How does a nanobody hold on to a helical surface that mixes charged side chains with small polar and hydrophobic ones? Covering a charge costs it water, so the binder must offer something in return while also fitting the greasy patches nearby. The target here is a bacterial XRE family transcriptional regulator.

Target sequence: MFGDYFKELRKSKDVTQKQIADAIGKSTMLISGIETGKNGPFTEADLESVSEVLSLSEVEKKQLFIEAAKAKGTLPIHLLDYVIKHDEVFCLLEILAQRKLEGTSLTEIVRYAKEIE

Starting nanobody: DVQLVESGGGLVQPGGSLRLSCAYSGSLSKNYVIDWYRQAPGKERELVAGIAYDENSPADSTNYADSVKGRFTISRDSAKNTVYLQMNSLKPEDTAVYYCNAFYVNLVVSYEYWGQGTQVTVSS

The predicted pose of the binder on its target:
């Protein structure tokens, strides 16, 4: 759940709910609601500010954006834009889904994609 | 951050055996691949053997270069965070520096690590 993930991330950085709320111009009650699952996850605009307050690394920020998008049932905006511009990516996704590839099979495909150039 | 340390190399006569170890420190993901590569002087690195771990699979997946099939065996000991390459029936052409490589995806980022290598010399 995004709420549990975010709560643990925030606590690991020693940042209070109030510090998050202040950074995005929202109430502490909203932050608490996000952490308990009463509210949906942050928007990407708010996540930029949240990432700055938490002093996230690039990897941590990518994960935060992904976890929020997953909770909304979608992709981060930049990935969605990439996918819809490339018919070959739709074809790839269809093949992967039809073959039900998972685990290290997907890991090897990622390695192949990284190594093509 | 993951560090890979190879050990077990040395000088051996043709027909002999060695067992290489690749010990890793740090966290790997729930899915990862550990490969052994080798590089002889003046040649490109080449894949020797690989082993893939998937937490949702009952058994590791292994692969081997044609030149070592039947002679080398790759295995994993999760309790020791170590991958082994058992090398039997060694030939002079197996002489090389052997490198351990780890590749995995965690979150949406891929990671690749190399060890420093261990020398294997097969000579009369």
């Amino acid at each position: 759940m995004f709420g549990d993930y975010f709560k643990e991330l925030r606590k690991s950085k020693d940042v209070t709910q109030k510090q998050i709320a202040d950074a995005i111009g929202k109430s502490t009650m909203l932050i608490s609601g996000i952490e308990t699952g009463k509210n949906g996850p942050f928007t990407e605009a708010d996540l930029e500010s949240v990432s700055e307050v938490l002093s996230l690394s690039e990897v941590e920020k990518k994960q935060l954006f992904i976890e929020a998008a997953k909770a909304k049932g979608t992709l981060p905006i930049h990935l969605l834009d990439y996918v819809i511009k490339h018919d070959e990516v739709f074809c790839l996704l269809e093949i992967l889904a039809q073959r039900k590839l998972e685990g290290t099979s997907l890991t090897e495909i990622v390695r192949y994609a990284k190594e093509i150039e | 951050d993951v560090q890979l340390v190879e050990s077990g190399g040395g000088l051996v006569q043709p027909g002999g055996s060695l067992r290489l170890s690749c010990a890793y420190s740090g966290s790997l993901s729930k899915n990862y691949v550990i490969d052994w590569y080798r590089q002889a002087p003046g040649k490109e690195r080449e894949l020797v053997a690989g082993i893939a771990y998937d937490e949702n699979s009952p058994a590791d997946s292994t692969n081997y270069a044609d030149s070592v099939k039947g002679r080398f065996t790759i295995s994993r000991d999760s309790a020791k965070n170590t991958v082994y390459l058992q090398m039997n029936s060694l030939k002079p052409e197996d002489t090389a520096v052997y490198y351990c490589n780890a590749f995995y995806v965690n979150l949406v980022v891929s990671y690749e690590y190399w060890g420093q290598g261990t020398q294997v010399t097969v000579s009369s």

Residues are numbered sequentially along each chain, not by an antibody scheme. All structures and outcomes are computed, not measured. Each mutant is built on the best design so far, the working design, and compared with it.

How would you characterise the impact of V105M on the bound state?

Prediction: It is strongly destabilised. The binder's Val105, in CDR3, rests against the target's Val110. With methionine, no reliable bound arrangement emerges. This spot may need a compact side chain, and valine stays.

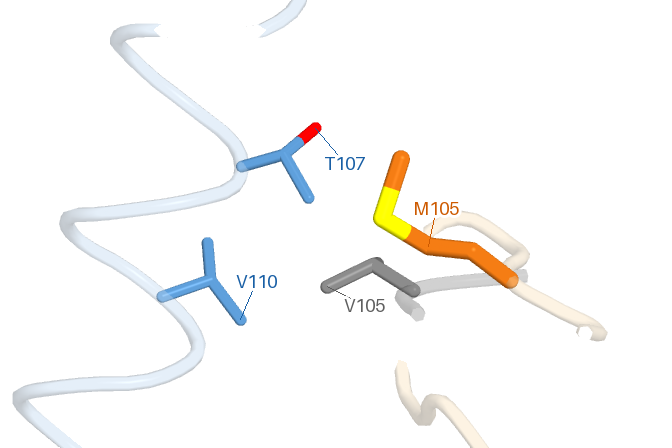
V105M near the target's Thr107 and Val110, with the old side chain gray, the new one orange and target residues blue. Dashes in these pictures mark polar contacts in a single prediction; the description keeps to bonds found in a majority of the models.

Would A52R tighten or loosen the grip on the target?

Prediction: Tighten it. Ala52 in CDR2 touches only the target's Thr104. Arginine keeps that contact and reaches the target's Glu108 to form a salt bridge, a likely source of the gain. The binder's Asn101 also picks up a hydrogen bond to the target's Arg111. A52R joins the working design.

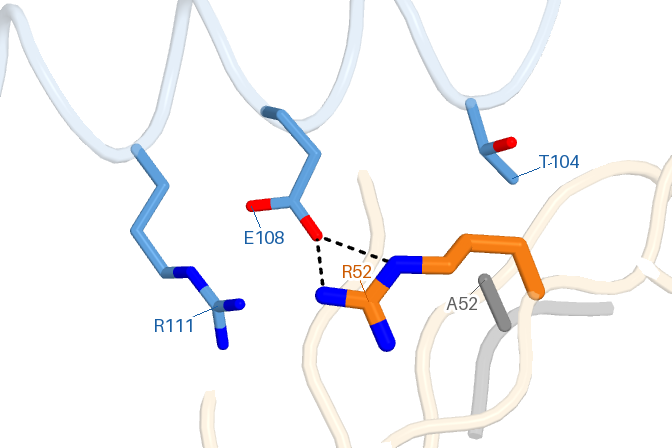
A52R with the target's Thr104, Glu108 and Arg111.

Does N31Q help or harm binding?

Prediction: It harms, badly. Asn31 in CDR1 lies against the target's Gly103, in a loop. Glutamine offers the same amide on a longer arm, yet the model cannot place this mutant with confidence. Room near the loop may be limited.

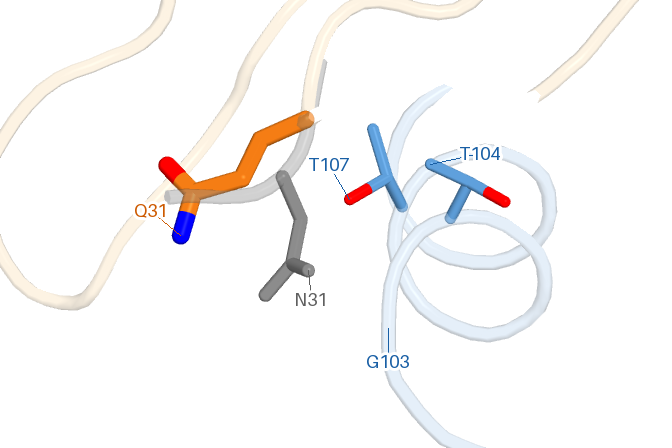
N31Q with the target's Gly103, Thr104 and Thr107.

What does E112Y do to the bound state?

Prediction: It destabilises it. Glu112 in CDR3 only grazes the target's Arg111, whereas tyrosine leans on it and hydrogen-bonds to the target's Glu115. However, the binder's Asp54 loses contacts with the target's Gly103 and Thr104, including a hydrogen bond. The local gain may be outweighed by that loss, so the mutation is dropped.

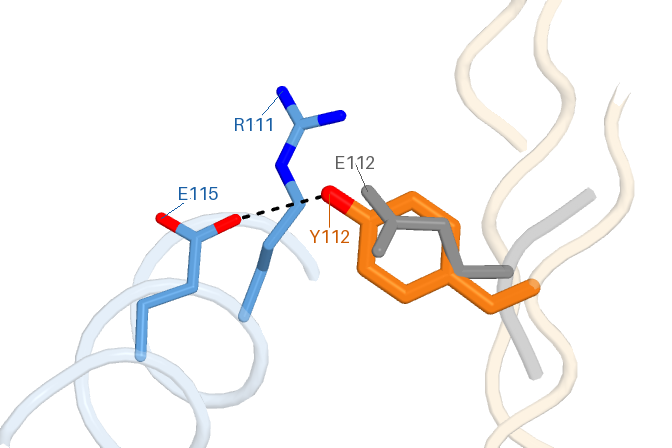
E112Y with the target's Arg111 and Glu115.

Would N31D make the grip tighter or looser?

Prediction: Far looser. Aspartate is about the size of Asn31, but no dependable pose remains against the target's Gly103. Size alone therefore seems insufficient: the position may also need a neutral group or a hydrogen-bond donor.

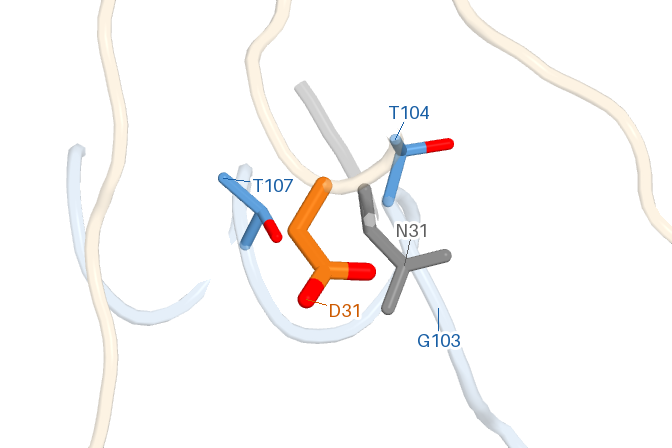
N31D laid onto the earlier design's pose, with the target's Gly103, Thr104 and Thr107.

Is V33L a help or a harm to binding?

Prediction: A help. Val33 in CDR1 contacts the target's Thr104 and Glu108, and leucine extends to Thr107 as well. The binder's Phe103 also regains a contact with the target's Val110 that disappeared with A52R. Fuller packing seems to outweigh the hydrogen bonds that the binder's Asp54 gives up with Thr104. The working design now carries A52R+V33L.

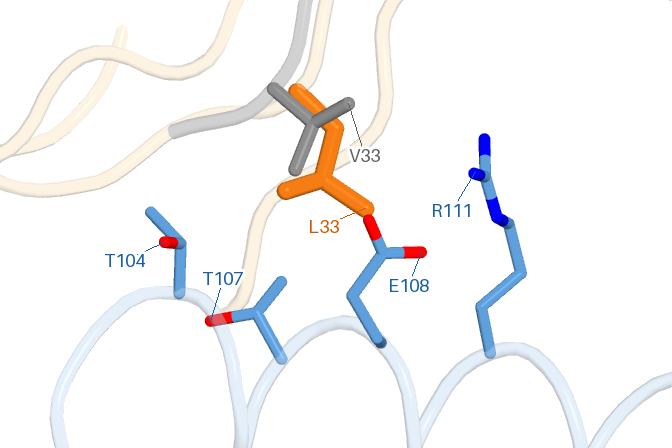
V33L with the target's Thr104, Thr107, Glu108 and Arg111.

How does L107G affect the bound state?

Prediction: It is essentially unaltered. Leu107 in CDR3 lies against the target's Gln63 and Ile66, and glycine gives up nearly all of that. The neighbouring binder residue, Val108, gains contact with Gln63, including a backbone hydrogen bond, which may compensate. With no clear gain, leucine stays.

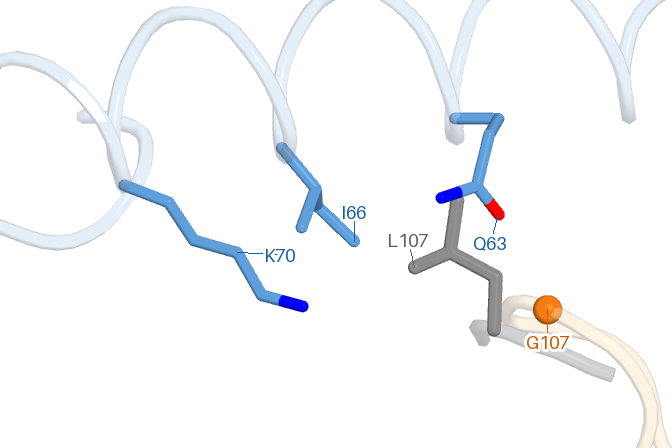
L107G with the target's Gln63, Ile66 and Lys70.

Would L107N tighten or loosen the hold?

Prediction: Loosen it greatly. With asparagine replacing the leucine beside the target's Gln63 and Ile66, no convincing complex is found. Since glycine is tolerated, lost bulk cannot be the whole reason. A polar amide may be costly beside the hydrophobic Ile66.

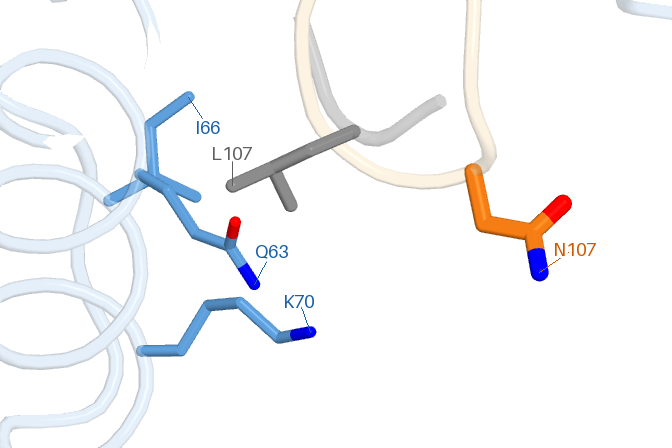
L107N with the target's Gln63, Ile66 and Lys70.

Plainly, does E112T help or harm binding?

Prediction: Neither, really. In the working design, the binder's Glu112 sits near the target's like-charged Glu115. Threonine removes that pairing and hydrogen-bonds to the target's Lys114. This looks favorable but makes little difference, suggesting that the repulsion is mild. Glu112 is retained.

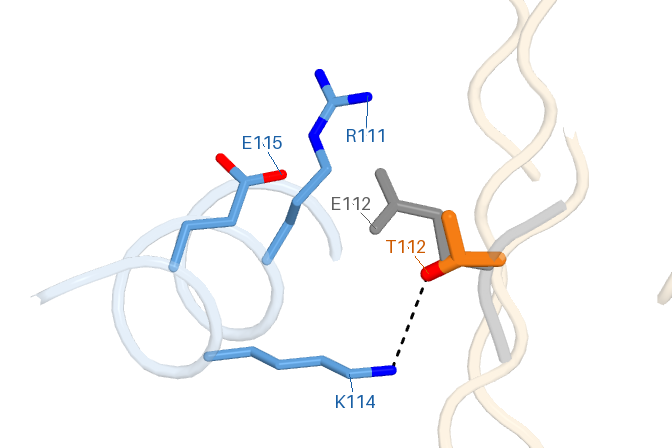
E112T with the target's Arg111, Lys114 and Glu115.

How would you describe the effect of R52A on the bound state?

Prediction: It is severely destabilised. Going back to alanine removes the salt bridge to the target's Glu108, and the pose becomes too uncertain to read. The starting nanobody does dock with Ala52, so the design with Leu33 appears to depend more heavily on this position.

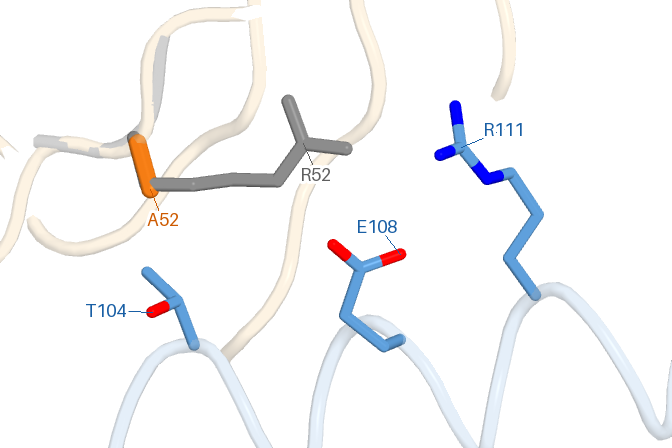
R52A laid onto the earlier design's pose, with the target's Thr104, Glu108 and Arg111.

Would R52Q strengthen or weaken the grip?

Prediction: Weaken it sharply. Glutamine still touches the target's Thr104 and Glu108 and hydrogen-bonds to both. It also avoids placing a positive charge near the target's Arg111. But the salt bridge is gone, as is the bond from the binder's Asn101 to Arg111. Neutral hydrogen bonds seem a poor substitute for the charge pair.

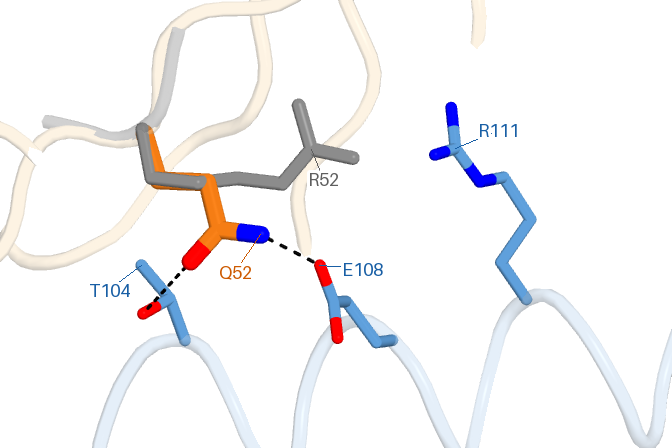
R52Q with the target's Thr104, Glu108 and Arg111.

Does R52N help binding or harm it?

Prediction: It harms. Asparagine touches the target's Thr104 and hydrogen-bonds to Glu108, again without the salt bridge or the binder's Asn101 bond. The binder's Asp54 recovers a hydrogen bond to the backbone of Thr104, perhaps explaining why the loss is smaller than with glutamine. Arg52 stays.

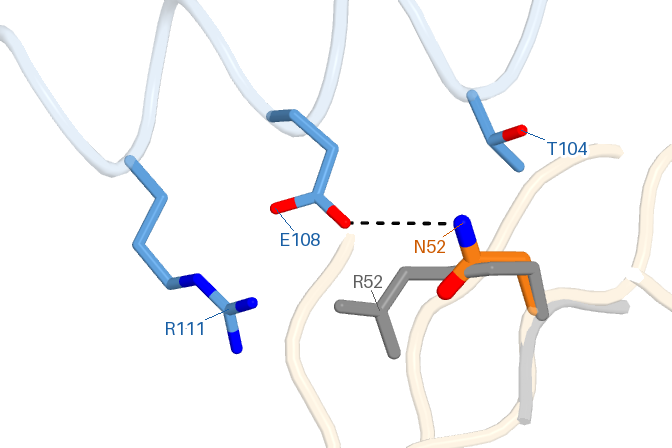
R52N with the target's Thr104, Glu108 and Arg111.

What is the impact of V108Y on the bound state?

Prediction: It is stabilised. Val108 in CDR3 contacts the target's Lys62 and Ile66. Tyrosine lies along the target's Gln63, Ile66, Glu67 and Lys70, hydrogen-bonds to Glu67 and Lys70, and makes a backbone hydrogen bond with Lys62. A ring with a polar tip plausibly suits this hydrophobic patch bordered by charges. Although the binder's Leu107 loses touch with Ile66, the working design advances to A52R+V33L+V108Y.

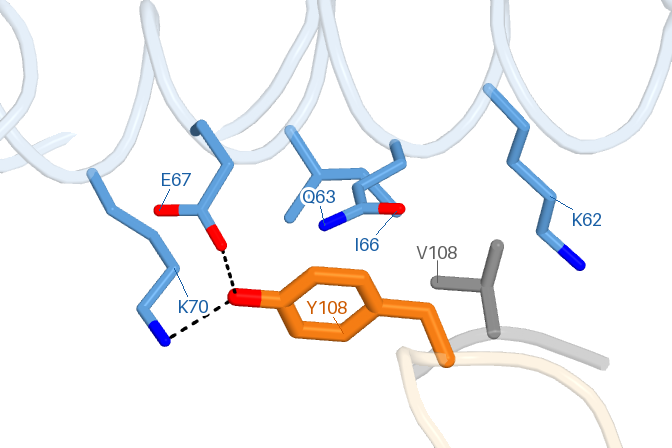
V108Y with the target's Lys62, Gln63, Ile66, Glu67 and Lys70.

Would F103L tighten or loosen the grip?

Prediction: Loosen it a great deal. Phe103 in CDR3 sits among the target's Thr107, Val110, Arg111 and Lys114. Leucine loses Val110 but keeps the others, a small change in contacts for so large an effect. The broad aromatic face may cover the long arginine and lysine side chains in a way leucine cannot.

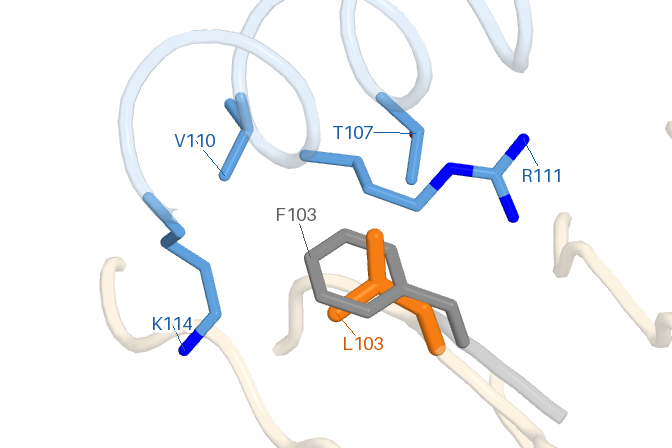
F103L with the target's Thr107, Val110, Arg111 and Lys114.

Is binding helped or harmed by Y108M?

Prediction: Harmed. Methionine contacts the target's Lys62, Ile66 and Leu79, but forfeits tyrosine's hydrogen bonds, including those to Glu67 and Lys70. Hydrophobic contact alone apparently serves this patch less well, and the binder keeps Tyr108.

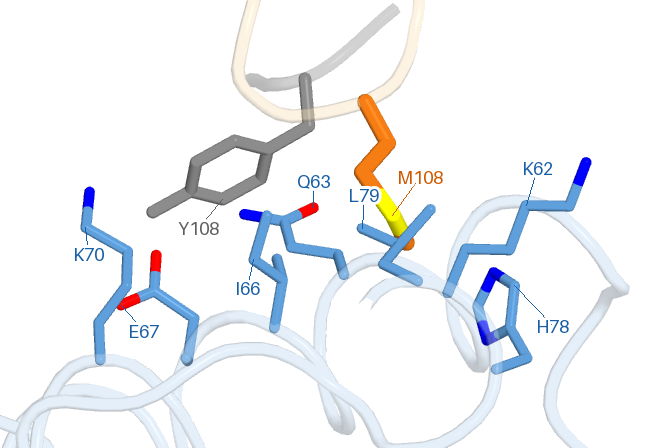
Y108M with target residues including Lys62, Ile66, Glu67, Lys70 and Leu79.

How does the bound state respond to N31F?

Prediction: It is greatly destabilised. The binder's Asn31 by now touches the target's Gly103 and Thr104 and hydrogen-bonds to Thr107. Phenylalanine keeps only Gly103, and the binder's Tyr108 loses its hydrogen bonds to the target's Glu67 and Lys70. The ring may shift the whole nanobody. Together with glutamine and aspartate, it points to a need for a small, neutral, polar residue.

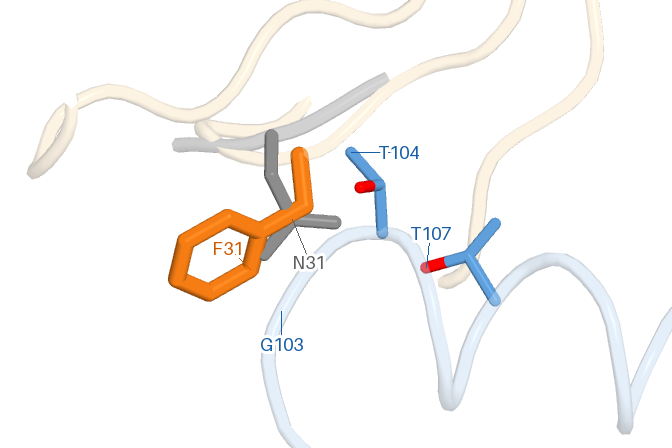
N31F with the target's Gly103, Thr104 and Thr107.

Would Y53D firm up or loosen the hold?

Prediction: Loosen it. At this CDR2 position, tyrosine and aspartate alike only brush the target's Thr104. Elsewhere, the binder's Asn31 and Asp54 gain backbone hydrogen bonds, while its Asn101 loses the bond to the target's Arg111. These contacts do not clearly explain the result, and Tyr53 stays.

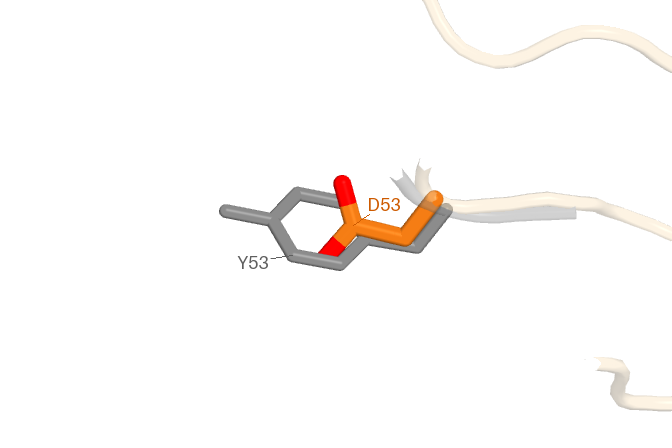
Y53D, with no target residue close enough to be drawn.

The best design overall is V33L+A52R+V108Y. It has a confidently modelled interface and is predicted to bind far better than the starting nanobody.

Final sequence: DVQLVESGGGLVQPGGSLRLSCAYSGSLSKNYLIDWYRQAPGKERELVAGIRYDENSPADSTNYADSVKGRFTISRDSAKNTVYLQMNSLKPEDTAVYYCNAFYVNLYVSYEYWGQGTQVTVSS

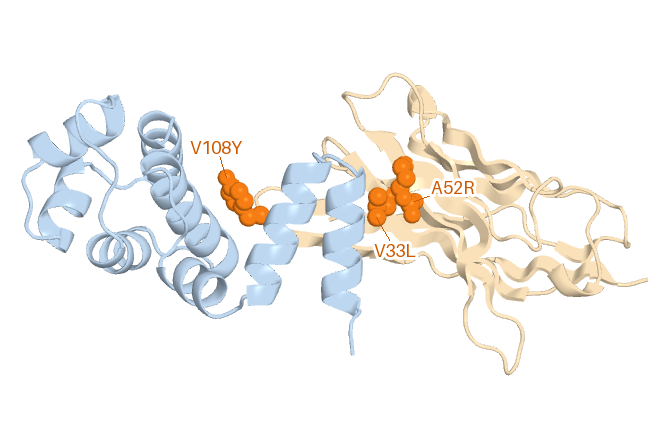
The final complex, with the target pale blue, the binder pale orange and side chains that differ from the start as orange spheres.

So what does this target want? Along its stretch from Gly103 to Lys114, the predictions favor a binder with asparagine at 31, leucine at 33 against the threonines, and arginine at 52 to pair with the target's Glu108. They also favor aromatic phenylalanine at binder position 103 and compact valine at 105, both meeting the target's Val110. The binder's Asp35 and Asn101 engage the target's Arg111, though neither is tested by mutation. On the stretch from Lys62 to Lys70, the preference is for tyrosine at binder position 108, covering the target's Ile66 while bonding to the charges beside it.

The predictions argue against a larger or charged residue at binder position 31, a neutral one at 52, aspartate at 53, leucine at 103, methionine at 105 or 108, asparagine at 107 and tyrosine at 112. Glycine at 107 and threonine at 112 are tolerated without benefit. Throughout, a new contact is worth judging by what it costs across the rest of the interface.